The target was beta-hydroxyacyl-ACP dehydratase from Acidobacteriota.

Target sequence: MRFVLIDRFLELEPGRRAVARKVFRPEEEVFLDHFPGLPVVPGVLLTEAMGQTAGWLLAAGYGFARWPLLVMVEKAKFRRLVRPGEELVLSATVTQRGQEDFEARTVAEAAGERVADARLLFHVFDLPGDARLRESLAEWGRQTFASLRPEGGV

Starting minibinder sequence: MIKEKVIKLLKSIKKNAPKEKYKKEYQEAIEKVKKKKENEEKLVMSYIALKNFAVAAYGGSYKDGELGVFGSPEEREIGDKIAIKIFRSFFD

The predicted pose of the binder on its target:
Amino acid sequence: MRFVLIDRFLELEPGRRAVARKVFRPEEEVFLDHFPGLPVVPGVLLTEAMGQTAGWLLAAGYGFARWPLLVMVEKAKFRRLVRPGEELVLSATVTQRGQEDFEARTVAEAAGERVADARLLFHVFDLPGDARLRESLAEWGRQTFASLRPEGGV
Amino acid sequence: MIKEKVIKLLKSIKKNAPKEKYKKEYQEAIEKVKKKKENEEKLVMSYIALKNFAVAAYGGSYKDGELGVFGSPEEREIGDKIAIKIFRSFFD
């Protein structure tokens, strides 16, 4: 029950900015088909990883009682191919645009070089159900987010 | 209500899948959600994960049950494989 595309956070500025790390492993199944003999990280996964960097930051800002839903991808650019094994540094800077709407400016870098960037629009989702269900989901969010925090870090 | 949202999302993803094999897999997923009494936690988490991935992967939008359309058929097929994998991680 887990779809998390970031390995850990490197920096967290609550309500404003996050920086995360991701390395796609060469043995992942997606590289069997993309492409035989030339493994390349699909752009769809780069966009998702950038989106998750922003999404976890936003969810944490609500104590996981509310969650961001990605509603639009704008100005997505993929500037070079990314291979499995490359260390990606993903950054997201968020700006509130309405009571429940946020813009995230996201960038993926490898070896100090920008390899992808996008502007993402999020709408914040109220967790449904009774108090027991909402607390169970929030606890899952807290535990998962804690597992993405650096050891010994703040 | 969340069950209905998951079903609507899956239908929208299925609608424009370029290959029949993935349309069949999405339909099987829809039927599984309809038939099974899944706990609400799985439904909520799958909705969040699938919706966010579908918008990100297909480079688009999702508004009132309608997923935007763009990207190449090759990129869409990669997205379809991953979307099915995401669904199965919550329901299998």
């Amino acid at each position: 029950m887990r779809f998390v595309l970031i390995d850990r956070f490197l920096e967290l500025e609550p309500g404003r900015r996050a920086v995360a790390r991701k390395v796609f492993r060469p043995e992942e199944e997606v590289f069997l088909d993309h492409f035989p003999g030339l493994p390349v990280v699909p752009g769809v996964l780069l966009t998702e990883a950038m989106g998750q960097t922003a999404g976890w930051l936003l969810a944490a800002g609500y104590g996981f009682a509310r969650w961001p839903l990605l509603v639009m991808v704008e100005k997505a650019k993929f500037r070079r191919l990314v291979r499995p094994g490359e260390e990606l540094v993903l950054s997201a800077t968020v700006t509130q645009r309405g009571q429940e709407d946020f813009e995230a400016r996201t960038v993926a870098e490898a070896a100090g070089e920008r390899v992808a960037d996008a502007r993402l629009l999020f709408h914040v989702f109220d967790l449904p159900g009774d108090a027991r269900l909402r607390e169970s989901l929030a606890e899952w969010g807290r535990q998962t987010f804690a597992s993405l925090r650096p050891e010994g870090g703040v | 209500m969340i069950k209905e949202k998951v079903i609507k999302l899956l239908k929208s993803i299925k609608k424009n899948a370029p290959k029949e094999k993935y349309k069949k897999e999405y339909q099987e997923a829809i039927e599984k959600v309809k038939k099974k009494k899944e706990n609400e936690e799985k439904l909520v988490m799958s909705y969040i994960a699938l919706k966010n991935f579908a918008v990100a992967a297909y480079g688009g939008s999702y508004k009132d049950g309608e997923l935007g359309v763009f990207g190449s058929p090759e990129e869409r097929e990669i997205g379809d494989k991953i979307a099915i994998k995401i669904f199965r991680s919550f329901f299998d």

Every structure and binding effect described here was predicted by computation, not measured.

The first variant changed binder tyrosine 62 to phenylalanine, in the strand, and predicted affinity held steady. Tyr62 had only grazed target Val71, and Phe62 made no lasting contact, so the hydroxyl seemed dispensable. Although some contacts appeared elsewhere, the starting design remained the running best.

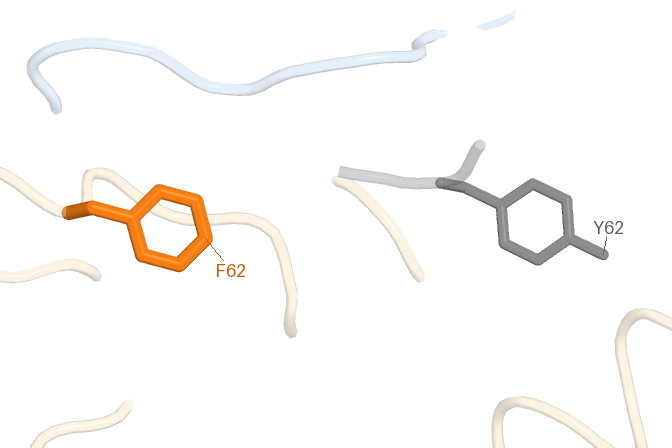
Tyrosine 62 to phenylalanine, with the old binder laid onto the new pose; close-ups show old side chains gray, new ones orange and target residues blue, though none is near enough here. Each close-up shows one of several predicted models, with close polar atoms joined by dashes; the description keeps to bonds found in a majority of the models.

Changing phenylalanine 53 to tyrosine in helix 3 and lysine 85 to proline in helix 4 made predicted affinity fall sharply. Phe53 had rested against target Phe3 and Glu48, and Lys85 had formed a salt bridge with target Glu29. The variant could not be placed reliably. Proline may have disrupted the helix, or the added hydroxyl may have been hard to bury.

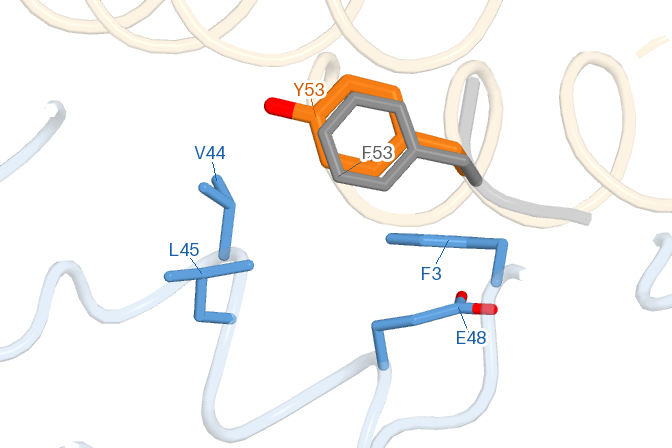
Phenylalanine 53 to tyrosine, with target Phe3, Val44, Leu45 and Glu48.

Serine 89 to lysine and phenylalanine 90 to aspartate, at the end of helix 4, were together computed to be neutral and were not kept. Both positions lost their hold on target Met1, including the backbone hydrogen bond from Ser89, which suggested that this edge of the interface contributed little.

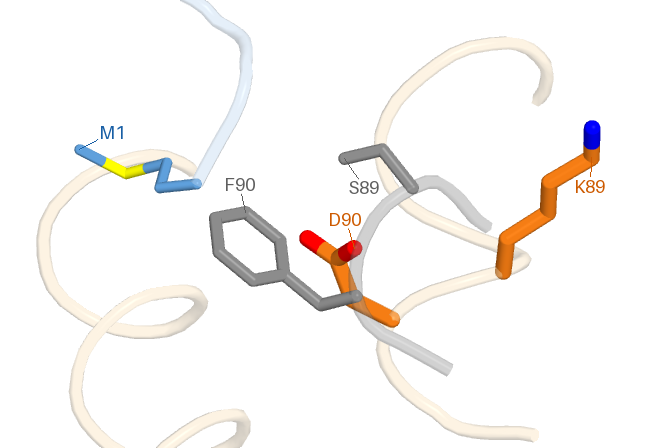
Serine 89 to lysine and phenylalanine 90 to aspartate, near target Met1.

A variant carrying only lysine 85 to asparagine underperformed in silico. The salt bridge to target Glu29 gave way to a glancing contact. Asparagine is shorter than lysine and uncharged, so it probably lacked both the reach and the attraction that suited this acidic residue.

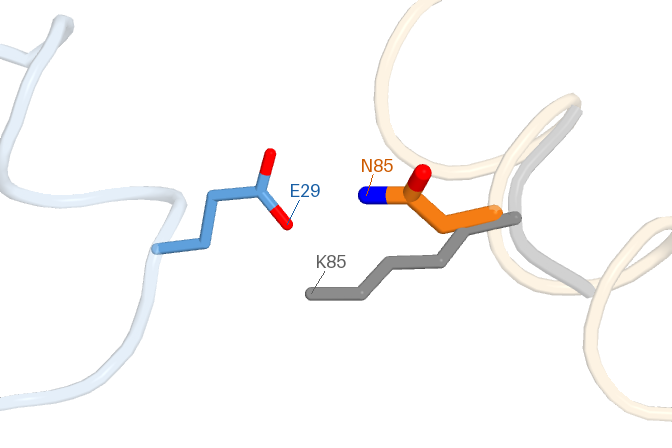
Lysine 85 to asparagine, beside target Glu29.

Substituting glutamate 40 to glutamine, in helix 3, left predicted affinity about the same and the running best unchanged. Both side chains lay against target Leu133. They are similar in shape, so the contact apparently did not depend on charge.

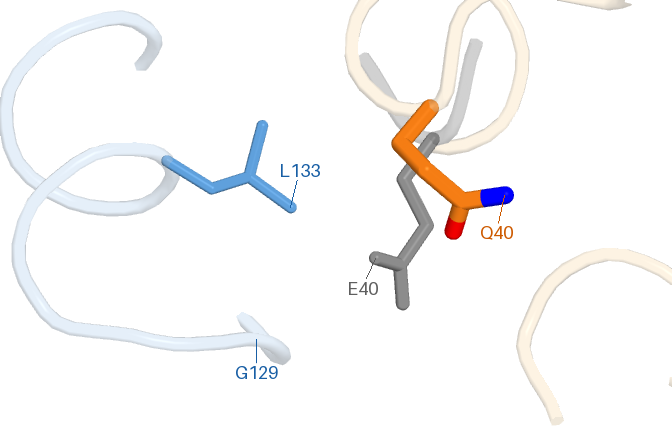
Glutamate 40 to glutamine, with target Gly129 and Leu133.

With lysine 51 to glutamine, also in helix 3, predicted affinity rose. Like the lysine, Gln51 leaned on target Leu69 and hydrogen-bonded to the backbone of target Leu70, while distant binder Ser89 gained packing against target Met1. The unchanged local contacts did not explain the gain. This variant became the running best, and Gln51 was carried forward.

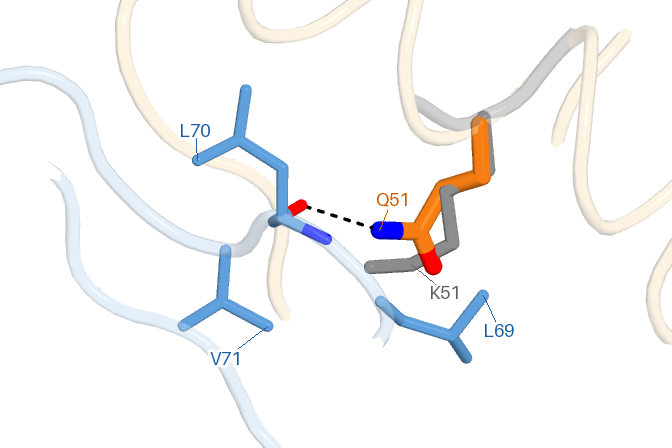
Lysine 51 to glutamine, with target Leu69, Leu70 and Val71.

Alanine 56 to serine in helix 3, combined with glycine 60 to methionine in the following loop, was computed to be unfavorable. Ala56 had nestled against target Thr47 and Glu48; Ser56 hydrogen-bonded to Glu48 but no longer met Thr47. Met60 lost the glycine's backbone hydrogen bond to target Val73. Glycine permits backbone shapes that other residues resist, which may have mattered here, though either substitution could have been responsible.

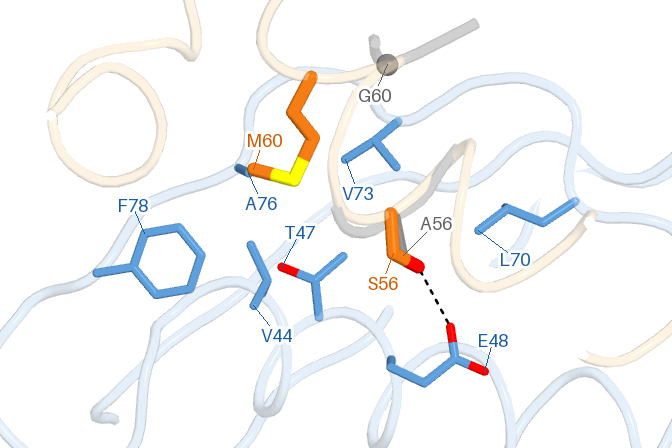
Alanine 56 to serine and glycine 60 to methionine, with target residues including Thr47, Glu48 and Val73.

The pairing of glycine 60 to proline with isoleucine 86 to valine, in helix 4, was less likely to bind, by the model. Val86 preserved the contact with target Phe3. Pro60 touched target Met72, but the backbone bond to target Val73 vanished, as did one between binder Tyr62 and target Val71. Proline is rigid and has no amide hydrogen, making it the likelier cause, although it was not tested alone.

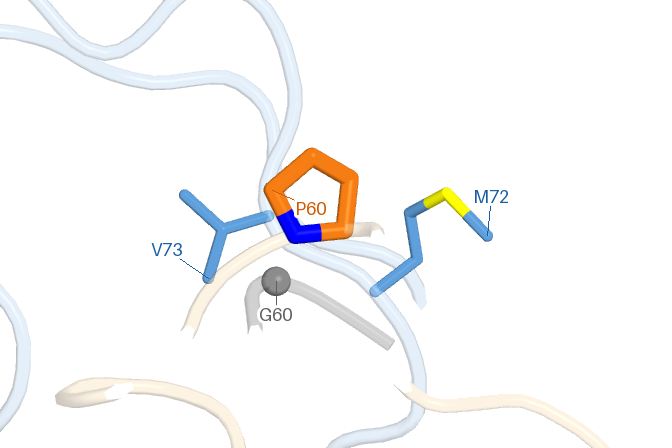
Glycine 60 to proline, beside target Met72 and Val73.

Glutamate 41 to leucine and glutamine 51 to valine, both in helix 3, were expected to reduce affinity greatly. Glu41 had contacted target Leu133 and Leu137 and hydrogen-bonded to target Ser136, while Gln51 had bonded to the target's Leu70 backbone. No dependable bound arrangement emerged. Neither new side chain can form hydrogen bonds, and valine also favors helices less, but the cause remained uncertain.

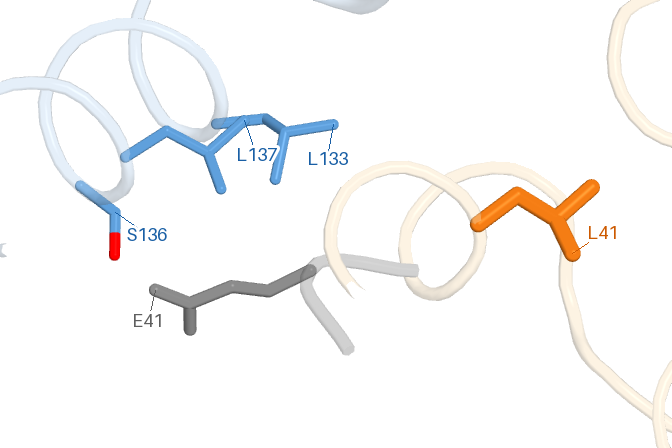
Glutamate 41 to leucine, laid onto the earlier design's pose, with target Leu133, Ser136 and Leu137.

A variant with glutamate 41 to aspartate and alanine 56 to glutamine underperformed badly in silico. The shorter Asp41 retained only target Leu137. Gln56 made hydrogen bonds to target Glu48 and the backbone of target Val44, yet the binder shifted, and its Phe53 and Val55 lost target Phe3 and Met72, respectively. Fitting a longer side chain at position 56 may have cost more than the new bonds returned.

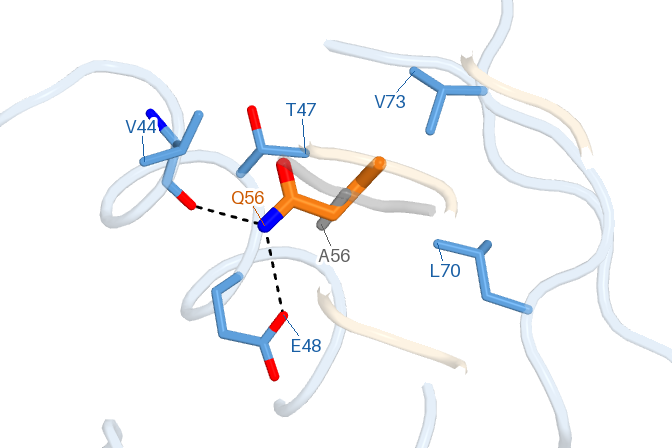
Alanine 56 to glutamine, with target Val44, Thr47, Glu48, Leu70 and Val73.

Predicted affinity fell steeply with alanine 57 to methionine in helix 3 and phenylalanine 90 to histidine in helix 4. Met57 sat against target Val44, as the alanine had. Position 90 traded a faint contact with target Met1 for one with target Arg2, and binder Ser89 lost its packing on Met1. These small changes hardly explained the drop, though the earlier tolerance of aspartate at 90 pointed toward crowding at 57.

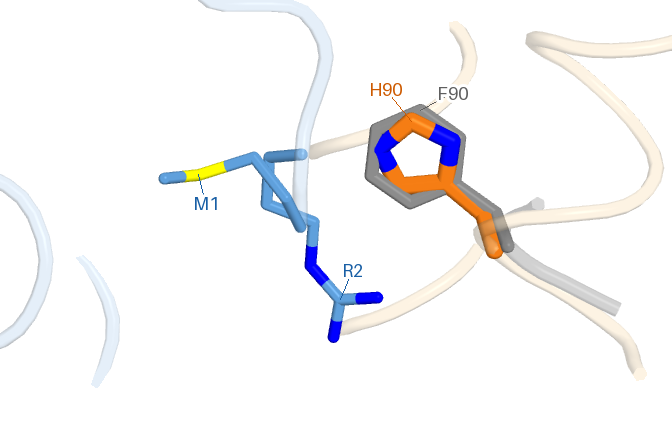
Phenylalanine 90 to histidine, near target Met1 and Arg2.

Alanine 56 to arginine, together with lysine 81 to serine in helix 4, was computed to be strongly unfavorable. Arg56 formed a salt bridge with target Glu48 and reached target Gly51, Leu70 and Val73, while binder Phe53 lost contact with Glu48. Ser81 gave up the lysine's salt bridge to target Asp33 and merely brushed target His34. That loss, the burial of a bulky charged group, or both could have outweighed the added contacts.

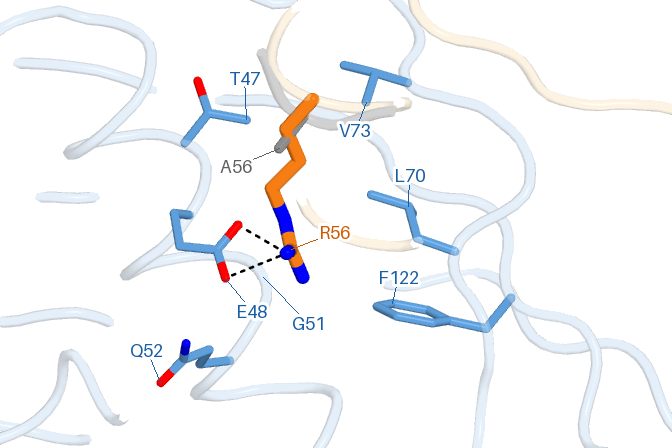
Alanine 56 to arginine, with target residues including Thr47, Glu48, Gly51 and Leu70.

On its own, asparagine 52 to leucine in helix 3 made the design far less likely to bind, by the model. Asn52 had hydrogen-bonded to the backbone of target Leu70; Leu52 pressed against target Glu48 and Leu70 without that bond. Binder Ile48 also lost target Leu69, and binder Gly60 lost its bond to target Val73. Covering a polar backbone group without offering it a partner is costly, which plausibly accounted for the result.

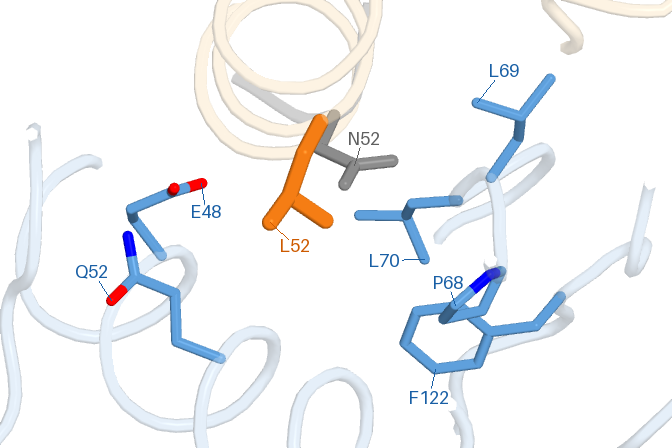
Asparagine 52 to leucine, with target residues including Glu48, Pro68, Leu69 and Leu70.

When asparagine 52 to phenylalanine was paired with serine 61 to aspartate in the strand, predicted affinity again fell a long way. Asp61 kept the serine's contact with target Met72. Phe52 spread across target Glu48, Gly51, Gln52, Leu70 and Phe122 but lacked the hydrogen bond. As with leucine, extra packing seemed a poor replacement, although the new charge at 61 could have contributed.

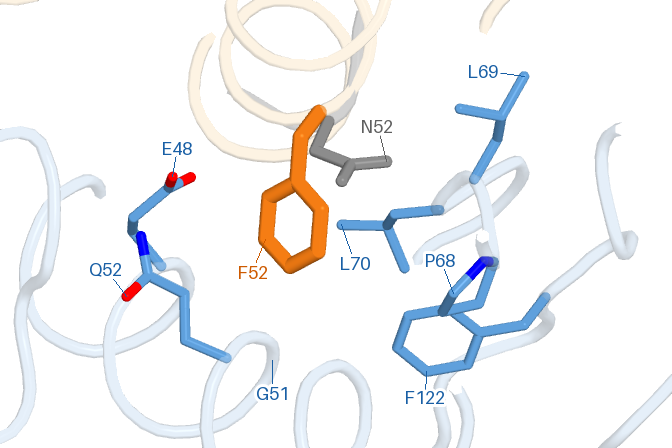
Asparagine 52 to phenylalanine, with target residues including Glu48, Gly51, Gln52, Leu70 and Phe122.

The variant combining isoleucine 2 to phenylalanine in helix 1 with isoleucine 48 to lysine in helix 3 underperformed severely in silico. Ile2 had only skimmed target Phe125, whereas Ile48 had occupied a hydrophobic patch formed by target Trp67, Leu69 and Phe125. The model found no convincing placement. A charge on that patch was the more obvious suspect, but a bulkier residue 2 might also have disturbed the binder's fold.

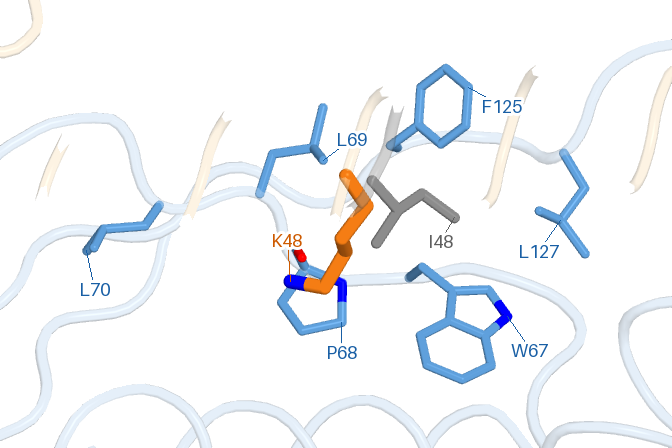
Isoleucine 48 to lysine, laid onto the earlier design's pose, with target residues including Trp67, Leu69 and Phe125.

Glutamine 51 to arginine with phenylalanine 53 to isoleucine performed on a par with the running best in silico and was not adopted. Arg51 maintained the contact with target Leu69 and the bond to target Leu70, and Ile53 still met target Phe3 and Glu48, with some packing rearranged nearby. Unless opposing effects cancelled, position 51 accepted another long hydrogen-bond donor and position 53 did not need a ring.

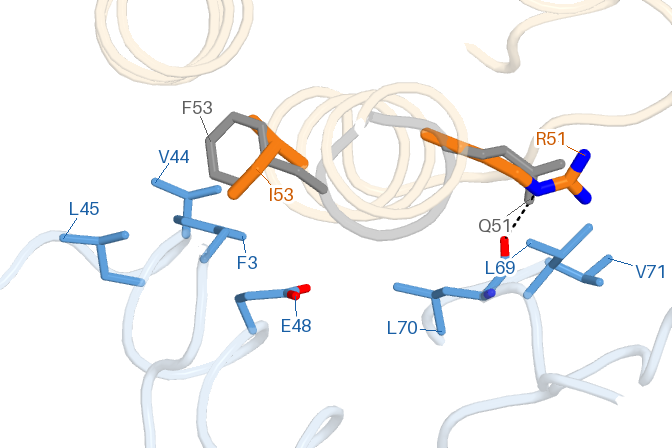
Glutamine 51 to arginine and phenylalanine 53 to isoleucine, with target residues including Phe3, Glu48, Leu69 and Leu70.

Glutamate 41 to proline was expected to make little difference to affinity, so the running best stood. Pro41 kept target Leu133 but lost target Leu137 and the bond to target Ser136, while binder Asn52 gained a bond to the backbone of target Pro68. Proline is often tolerated near the start of a helix. The Ser136 bond thus looked dispensable, shifting suspicion toward Val51 and Gln56 in the earlier pairs.

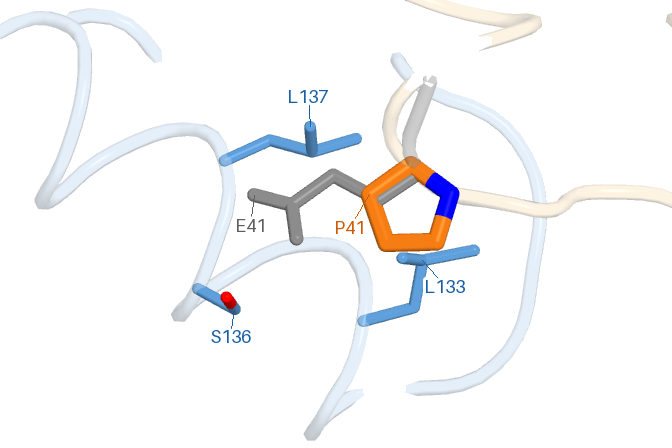
Glutamate 41 to proline, with target Leu133, Ser136 and Leu137.

A variant joining asparagine 52 to serine with glycine 59 to glutamine, in the loop, outperformed the running best in silico and replaced it. Ser52 no longer packed against target Leu70 but preserved the hydrogen bond to its backbone. Gln59 reached target Phe78, where the glycine had made no stable contact, and binder Ile2 gained target Pro128. The benefit could have come from the smaller polar residue, the new loop contact or both.

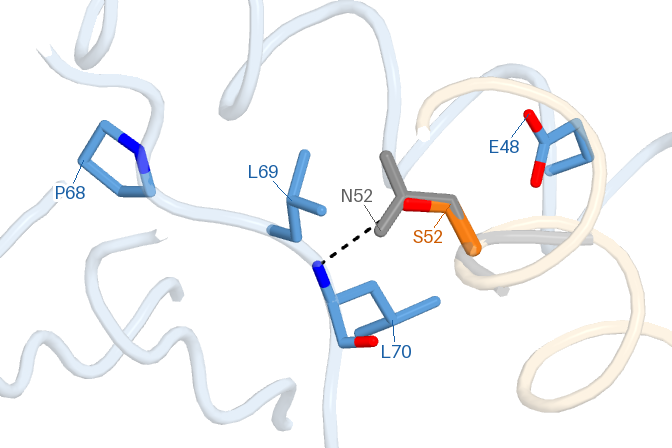
Asparagine 52 to serine, with target Glu48, Pro68, Leu69 and Leu70.

That variant was the best design overall, carrying lysine 51 to glutamine, asparagine 52 to serine and glycine 59 to glutamine. It far outperformed the starting design in silico, and its interface was predicted with confidence.

Final sequence: MIKEKVIKLLKSIKKNAPKEKYKKEYQEAIEKVKKKKENEEKLVMSYIALQSFAVAAYQGSYKDGELGVFGSPEEREIGDKIAIKIFRSFFD

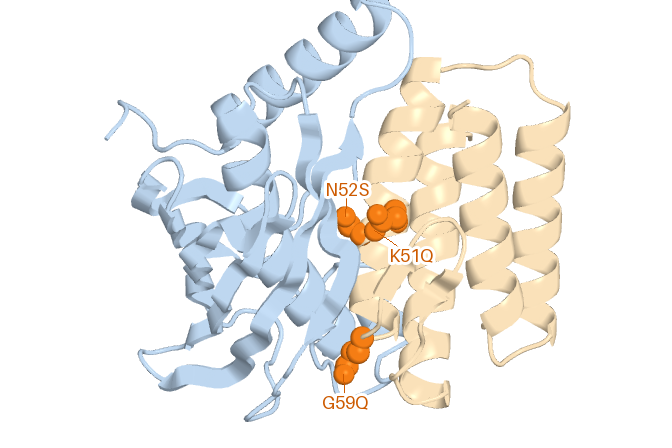
The final complex, with the target pale blue, the binder pale orange and side chains that differ from the start as orange spheres.

Against this target, the predictions favored an interface built around binder helix 3. They preferred a hydrophobic residue at 48 for target Trp67, Leu69 and Phe125, and accepted phenylalanine or isoleucine at 53 for target Phe3. Binder Val44, Met45 and Val55 added nonpolar contacts but were never varied. The target's Leu70 backbone was best served by hydrogen-bonding side chains, glutamine at 51 and a small polar residue at 52. The favored design also had alanines at 56 and 57, Gln59 against target Phe78 and Gly60 bonded to target Val73, though that evidence came only from paired substitutions. In helix 4, lysine at 85 suited target Glu29, while binder positions 40, 41, 62, 89 and 90 tolerated some change.

The predictions argued against hydrophobic residues at 52 and losing the salt bridge at 85, and more tentatively against charge at 48, larger side chains at 56 or 57, and replacing Gly60. Added contacts did not raise predicted affinity when hydrogen bonds to the target's backbone were lost along the way.